Biochemist: The target is a Type I restriction enzyme R protein N-terminal domain-containing protein from Desulfovibrionales, possibly just one domain of it: MHEVKFDQVIQDYLTGKDLQMTTYEDIRQALARILVEEKGYPVQNIKPRYKLPLGLDDIDYTINLDFLVTIDEQPAMILGFCPGAVSTYITQYVSAARIFPGGPVPFVLVTDSTDAALVRVKDKKEICRGYHCIPTWQHLQEIFKECPPCTFTTERQLKEKRVAHAMFALSDGYCSSSCEITSDKSQADS

The starting design is a 66-residue minibinder: MKKYSYEEYEKFVKKVLKILKKVKKLDDSDFTDEKVFEIAYALVTIKFPEYGDKEEFKKLFEKYYN

The two are predicted to dock like this:
């Protein structure tokens, strides 16, 4: 996702910590407020800026997830902002959900702030479409309780790691100046 | 005045299509050629909005996607 850094500092709604302002940080802060104030999520159940290392032997890559929501300390839903067509981003978030170290995260929500898709990770089924699909805390707990655990083979997890890497790198790579500099200069010099 | 050259746009389209072709082989969902086209077009128009002509993109898709 293309973002630039600004010299402005803002205070994170969920944690109270100072953050460097970036292109979409105001939108992430608004989403956090919606989750807590409109949808009833407890602050302690929302982990912002969650880092998910891929765990690939040949690639050192970490996925940054905008929010991870937990129920009883179990990952329940990934919430990701996207800058465009929601359907374009479903695959990368579903693949990220499938590769969590403690087992797949059962739900993904992808939103561009005007549209959203709530996706069941087990079968990659879009179960709701529209910005209204951000579930209330009570509804998330209900669907989490109803969702049976799923697992994937080690071979399948490796494929999902490769898909997540490819799709997140496409979305991030054209925005990161350090990635662009490293790719152009390091490869040319080698 | 365009931010990017056509050559930069074409190189990015080629890269996106190569990567999505690989993703299609790895992903267990039904990743049709039409879906690849839709995803690639969406990703390239976000980065290169000045090259958003769909018919021009279709020519590059046919050239590089096989």
């Amino acid at each position: 996702m293309h973002e630039v850094k600004f010299d402005q500092v803002i205070q994170d709604y969920l944690t109270g910590k100072d953050l460097q302002m970036t292109t979409y940080e105001d939108i992430r802060q608004a989403l956090a407020r919606i989750l807590v104030e409109e949808k009833g999520y407890p602050v302690q159940n929302i982990k912002p800026r969650y880092k998910l290392p891929l765990g690939l032997d040949d690639i050192d890559y970490t996925i940054n997830l905008d929010f991870l929501v937990t129920i009883d300390e179990q990952p329940a839903m990934i919430l990701g902002f996207c800058p465009g067509a929601v359907s374009t981003y479903i695959t990368q978030y579903v693949s990220a959900a499938r590769i969590f170290p403690g087992g797949p995260v059962p739900f993904v929500l992808v939103t561009d702030s005007t549209d959203a898709a709530l996706v069941r990770v087990k079968d990659k089924k879009e179960i709701c479409r529209g910005y209204h699909c951000i579930p209330t805390w009570q509804h998330l707990q209900e669907i989490f309780k109803e969702c049976p655990p799923c697992t994937f083979t080690t071979e399948r997890q490796l494929k999902e790691k490769r898909v997540a890497h490819a799709m997140f790198a496409l979305s991030d790579g054209y925005c990161s100046s350090s990635c662009e500099i490293t790719s152009d200069k390091s490869q040319a010099d080698s | 005045m365009k931010k990017y050259s056509y050559e930069e746009y074409e190189k990015f389209v080629k890269k996106v299509l190569k990567i999505l072709k690989k993703v299609k082989k790895l992903d267990d969902s039904d990743f049709t050629d039409e879906k690849v086209f839709e995803i690639a077009y969406a990703l390239v128009t976000i980065k290169f909005p000045e090259y958003g002509d769909k018919e021009e993109f279709k020519k590059l898709f046919e050239k590089y996607y096989n």

Where does it sit?

Structural biologist: All structures and outcomes here are computed, not measured. The binder's first helix lays I19, L20, V23 and L26 against a hydrophobic strip formed by target V163, A166, M167 and L170. Its second helix covers target T88 and P83. In the connecting loop, binder D27 forms a salt bridge with target K124.

Biochemist: Each round is compared with the baseline, the best design so far. What happens to predicted binding if we go with M1G?

Structural biologist: It's roughly unchanged. Neither methionine nor glycine at the binder's N-terminus makes a lasting contact with the target, so there seems little to lose. M1 stays.

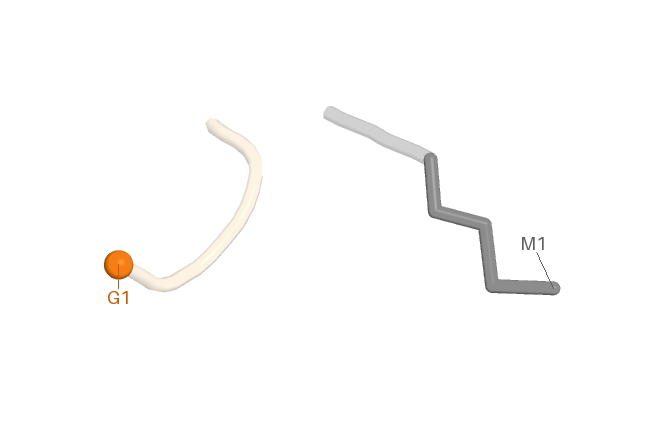
M1G is shown with the old residue in gray and the new in orange; target residues, blue in close-ups, are too distant to appear. Only one of the repeated predictions is pictured each time, with dashes for its possible hydrogen bonds; the text goes by what most predictions agree on, which may be fewer bonds.

Biochemist: Suppose I'm deciding whether to order F48M. Is it predicted to bind better or worse than the baseline?

Structural biologist: Better, and it becomes the new baseline. The mutation replaces a rigid ring with a flexible side chain in the loop after the binder's second helix. Neither residue steadily touches the target, so the contacts don't explain the gain.

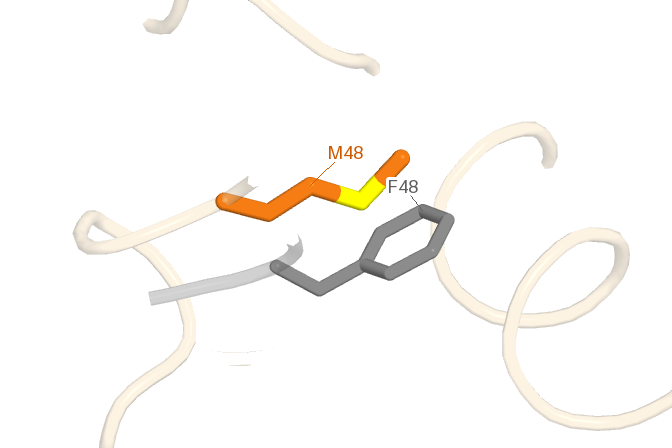
F48M is shown with no target residue near enough to draw.

Biochemist: Does modelled binding rise after A42D?

Structural biologist: Yes, it rises. Alanine on the binder's second helix simply rests against target T88. Aspartate packs against target G84, A85 and T88, and hydrogen-bonds to T88 and the A85 backbone. A short carboxylate is a good acceptor for backbone amides and hydroxyls, which probably explains the benefit. Binder S29 also gains contact with target K124. We carry D42 forward.

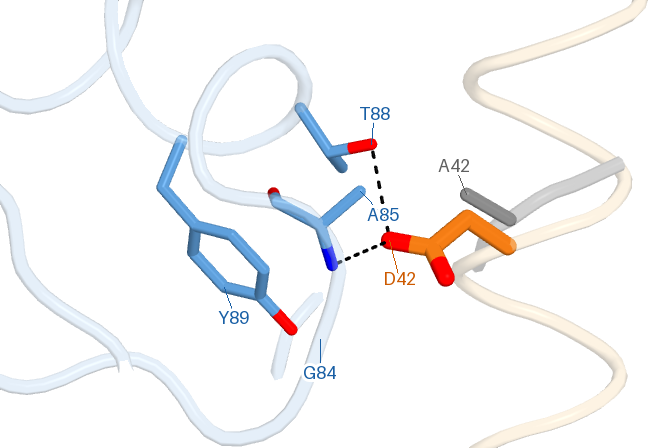
A42D is shown beside target G84, A85, T88 and Y89.

Biochemist: Is V23S expected to increase affinity?

Structural biologist: No, a large decrease is expected. Valine on the binder's first helix packs against target M167, while serine touches target V163 in a shifted pose. Some new contacts form, but binder L20 leaves target L170, binder L26 leaves target V163, and the salt bridge to target K124 breaks. A small polar group probably anchors poorly on this hydrophobic strip. V23 stays.

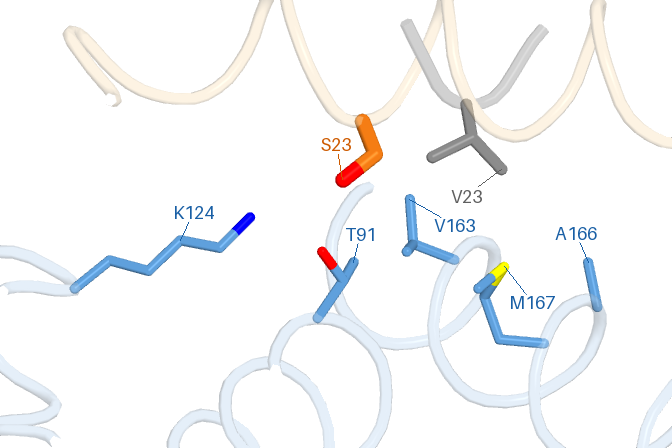
V23S is shown with target residues including V163, A166 and M167.

Biochemist: What is the prediction for complex formation with K22E?

Structural biologist: It's predicted to be strongly disfavoured, so we keep K22. Neither side chain at this first-helix position holds a target contact, yet the binder moves, separating its L20 from target L170 and its S29 from target K124. The charge reversal may act indirectly, but the contacts leave the cause open.

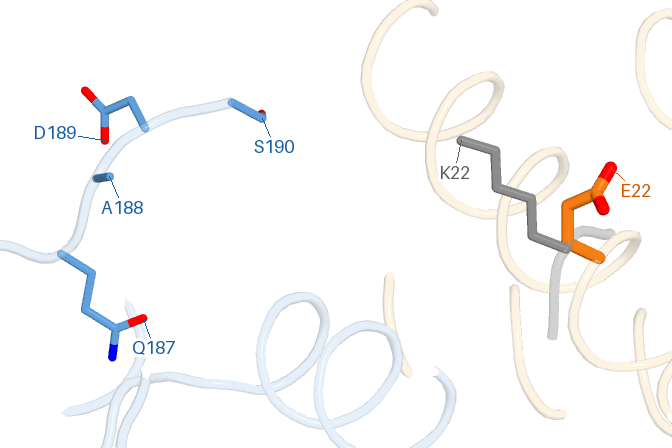
K22E is shown with target Q187, A188, D189 and S190.

Biochemist: Any predicted binding penalty from I46V?

Structural biologist: None; it's a predicted bonus. Isoleucine on the binder's second helix touches target P83, G84 and Y89, with a backbone hydrogen bond to target M1. Valine keeps only P83. Elsewhere, binder F31 gains target T91, while binder V16 loses target L170. The smaller side chain may let the binder settle more comfortably despite the lost contacts. V46 joins the baseline.

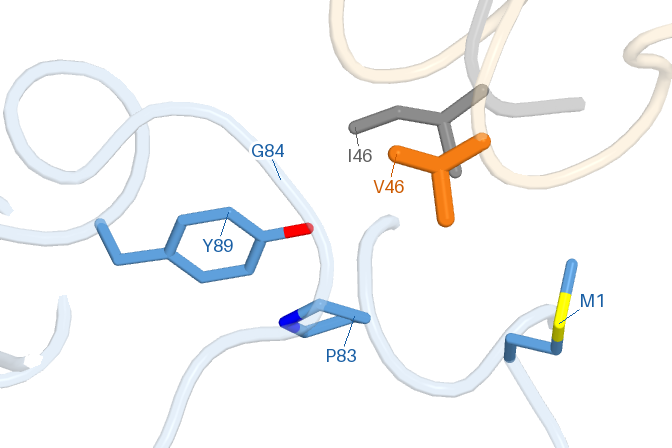
I46V is shown with target M1, P83, G84 and Y89.

Biochemist: What happens if we go with D42E?

Structural biologist: Predicted binding gets much weaker. Glutamate keeps aspartate's hydrogen bond to the target's A85 backbone, but loses the one to T88 and the packing against A85. The pose changes, and binder L43 meets target Y89. Since the charge is the same, the extra length is the likely problem. D42 stays.

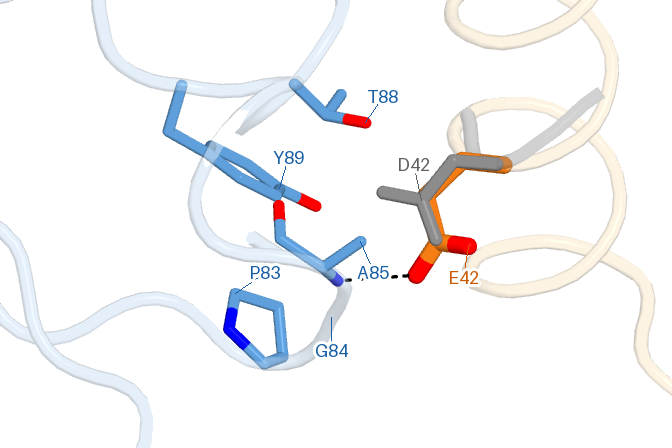
D42E is shown with target P83, G84, A85, T88 and Y89.

Biochemist: If I order V23E, should I expect better or worse binding than the baseline?

Structural biologist: Far worse, by prediction. Valine sits against target V163 and M167, but the glutamate variant can't be placed reliably, so its contacts are unknown. Burying a charge among those nonpolar side chains would presumably be costly. We keep valine.

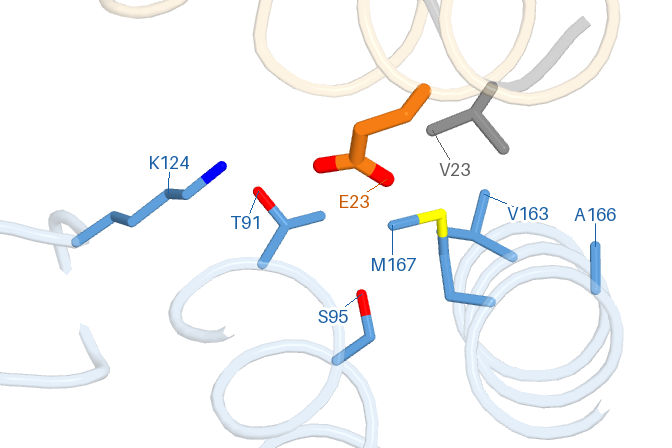
V23E is shown with target residues including K124, V163 and M167.

Biochemist: Does computed binding rise after D27I?

Structural biologist: No, it stays flat. Aspartate in the binder's connecting loop pairs with target K124 but also lies near the negatively charged target E160. Isoleucine gives up both and packs against target V163, while the binder shifts and its K47 reaches target H2. The gains and losses may cancel. D27 remains.

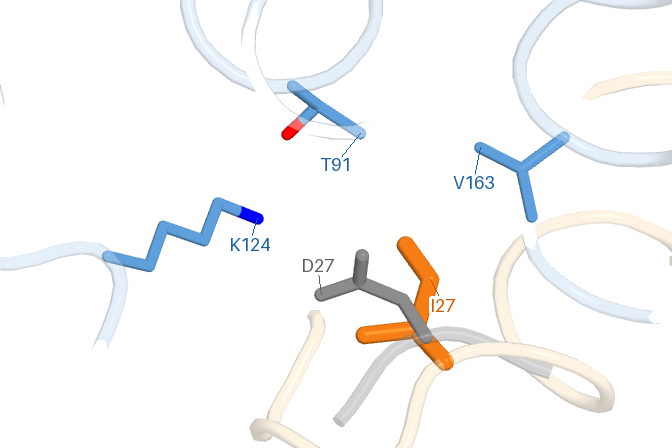
D27I is shown with target T91, K124 and V163.

Biochemist: Is I19V expected to increase affinity?

Structural biologist: No, essentially no change is expected. Isoleucine on the binder's first helix contacts target L170. Valine touches both target A166 and L170, and binder V16 regains L170. Either branched hydrophobic residue seems to serve, and the baseline keeps I19.

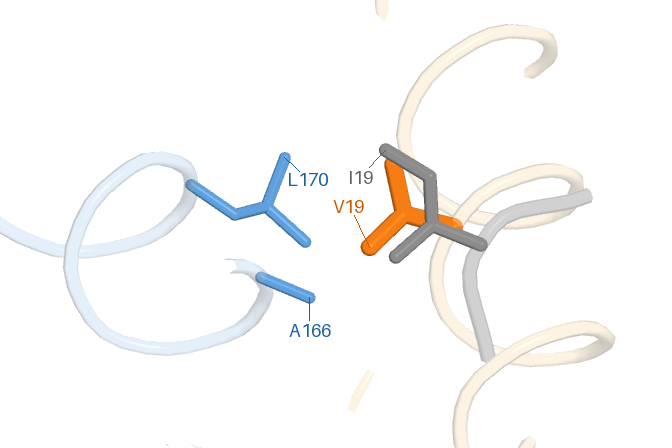
I19V is shown beside target A166 and L170.

Biochemist: How should K15Y affect complex formation?

Structural biologist: It's predicted to leave it about the same. Lysine here on the binder's first helix has no stable partner on the target, whereas tyrosine reaches target L170, C175 and E180. Those contacts may be too peripheral to add much. The mutation isn't kept.

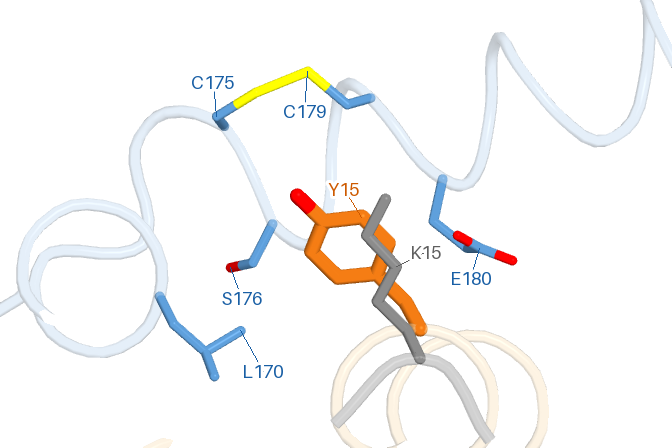
K15Y is shown with target residues including L170, C175 and E180.

Biochemist: Any modelled binding penalty from K11E?

Structural biologist: None, and no bonus either. Neither residue at this first-helix position engages the target consistently, which may be why the reversed charge is tolerated. Binder F31 loses target T91 without evident cost. K11 stays.

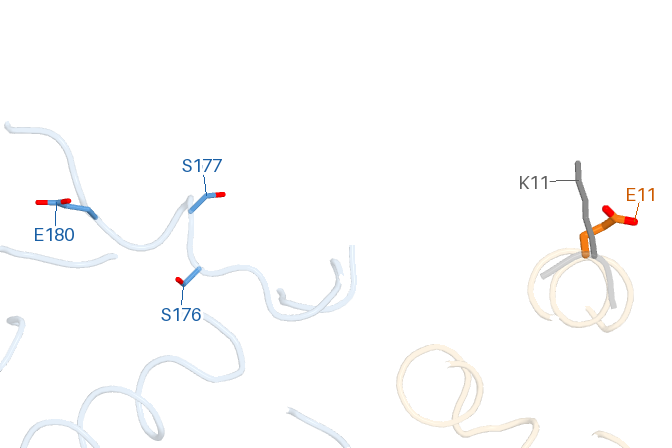
K11E is shown with target S176, S177 and E180.

Biochemist: What happens to predicted binding with S29W?

Structural biologist: Nothing much. Serine in the binder's connecting loop hydrogen-bonds to target K124, and tryptophan packs against that lysine instead. The backbone of binder L26 gains a hydrogen bond to target R156, and binder L43 contacts target Y89. It looks like an even trade, so S29 stays.

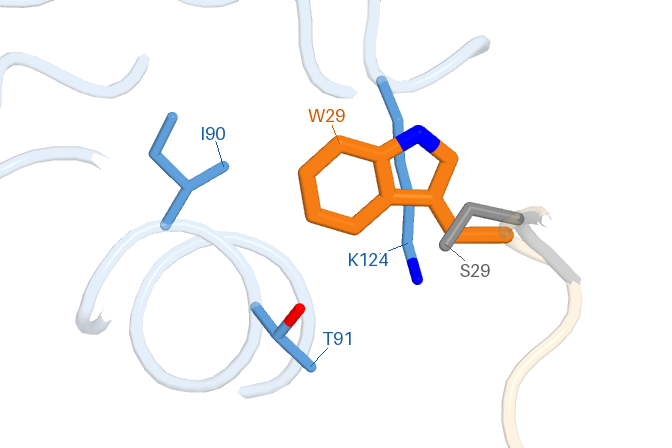
S29W is shown with target I90, T91 and K124.

Biochemist: And if I order S29D, is the prediction better or worse than the baseline?

Structural biologist: Neither, it's about the same. Aspartate loses serine's hydrogen bond and forms no lasting salt bridge with target K124, despite the opposite charge. Binder D27 also moves away from target E160. The hydrogen bond appears dispensable, and the baseline is unchanged.

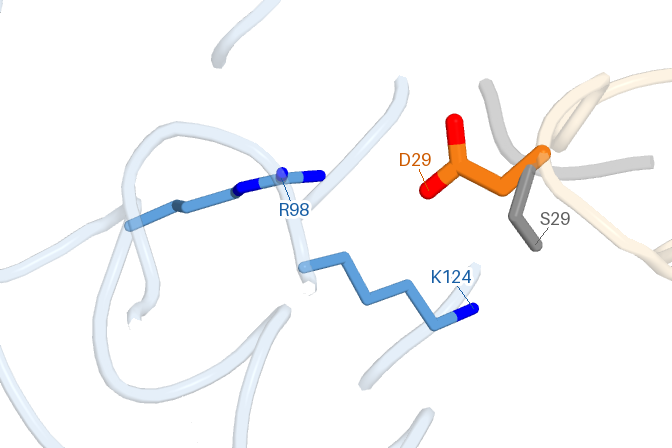
S29D is shown with target R98 and K124.

Biochemist: Does modelled binding rise after V46Y?

Structural biologist: No, it falls. Tyrosine keeps valine's contact with target P83 and adds a hydrogen bond to target Y24, but binder D42 loses its packing against target G84. The ring may be too bulky for a close fit, consistent with valine also outdoing isoleucine. We keep V46.

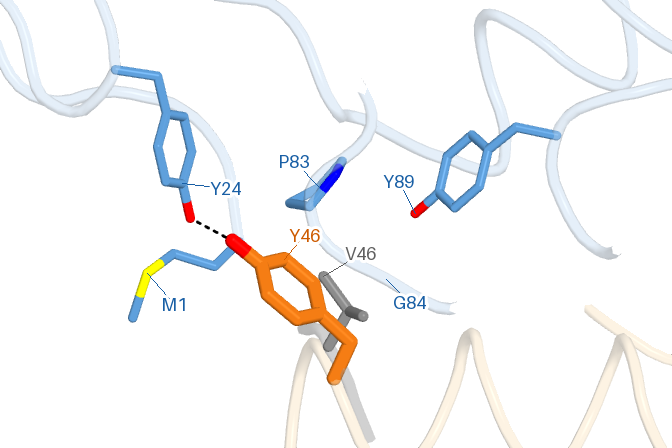
V46Y is shown with target M1, Y24, P83, G84 and Y89.

Biochemist: Is K47T expected to increase affinity?

Structural biologist: No, a decrease is expected. Lysine at the end of the binder's second helix only grazes target M1 and G173. Threonine packs against target Y174, and the binder repositions, with its V16 regaining target L170. Those contacts don't account for the loss, though threonine's lower helix propensity or the missing charge might. K47 stays.

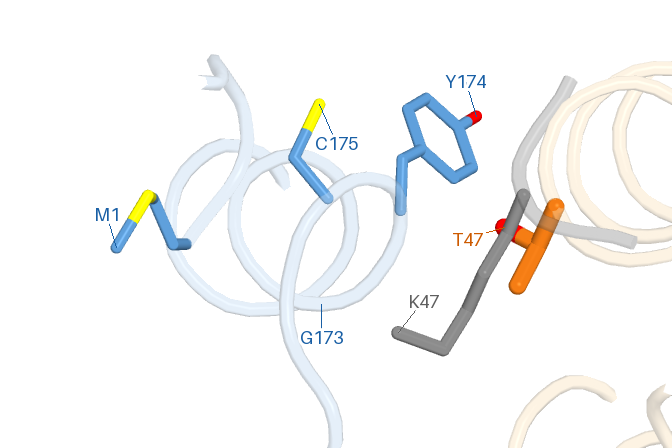
K47T is shown with target M1, G173, Y174 and C175.

Biochemist: What do you predict for complex formation with D42T?

Structural biologist: It's predicted to be disfavoured. Threonine still touches target G84 and hydrogen-bonds to target T88, but loses aspartate's packing and hydrogen bond at target A85. New contacts from binder L43 to target Y89 and binder V46 to target M1 apparently don't compensate. Together with the glutamate round, this suggests the position needs to bond to both A85 and T88. D42 remains.

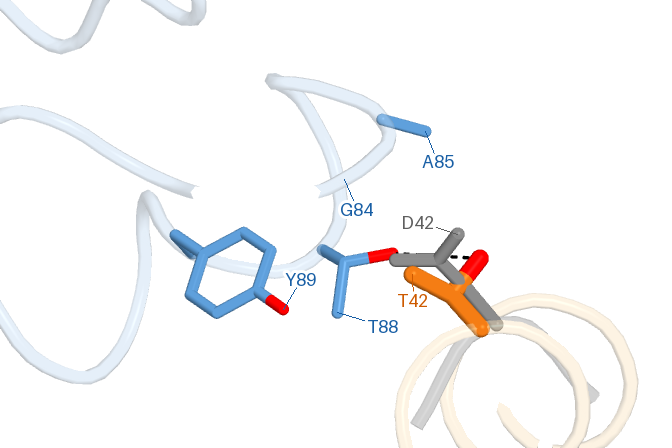
D42T is shown with target G84, A85, T88 and Y89.

Biochemist: Any computed binding penalty from V23I?

Structural biologist: Yes, a penalty is predicted. Valine contacts both target V163 and M167, while isoleucine keeps only M167. Both are hydrophobic, so shape probably matters here as well as polarity. We keep V23.

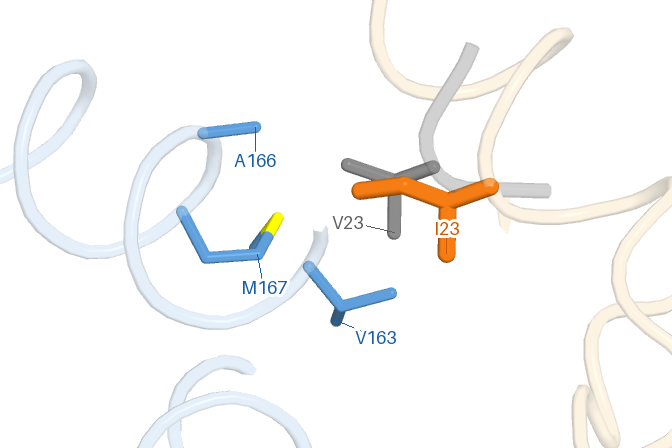
V23I is shown with target V163, A166 and M167.

Biochemist: Which design comes out best overall?

Structural biologist: The one carrying F48M, A42D and I46V. It's predicted to bind far better than the start, and its interface is modelled with confidence. Its sequence is: MKKYSYEEYEKFVKKVLKILKKVKKLDDSDFTDEKVFEIAYDLVTVKMPEYGDKEEFKKLFEKYYN

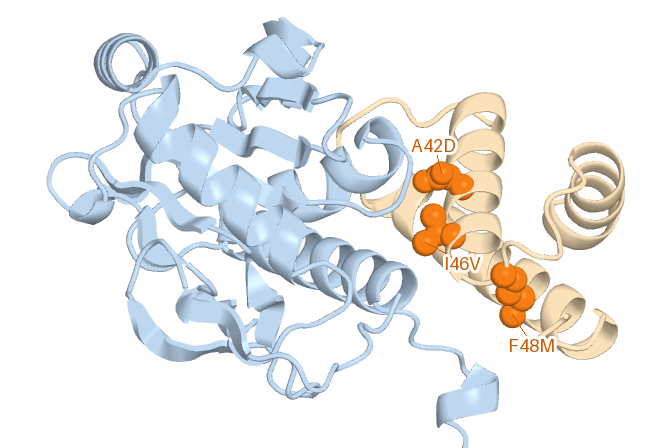
The final complex is shown with the target in pale blue, the binder in pale orange, and the side chains changed by F48M, A42D and I46V as orange spheres.

Biochemist: So what does this target want from a binder?

Structural biologist: The predictions favour a hydrophobic face on the binder's first helix, with I19, L20, V23 and L26 covering target V163, M167 and L170. Binder position 19 accepts isoleucine or valine, but position 23 prefers valine: isoleucine is worse, and serine and glutamate are far worse.

On the second helix, they favour aspartate at 42, bonding to target T88 and the A85 backbone, and a compact valine at 46 against target P83. Binder I39 and L43 also pack around target T88, though no mutation tests them. Methionine is preferred to phenylalanine at binder position 48, for unclear reasons.

Binder positions 1, 11, 15, 27 and 29 tolerate the mutations tried, without benefit even when new contacts appear. The predictions argue against a polar or larger residue at 23, a bulky ring at 46, and glutamate or threonine at 42. They also favour keeping binder K22 over glutamate and K47 over threonine, however little those lysines touch the target.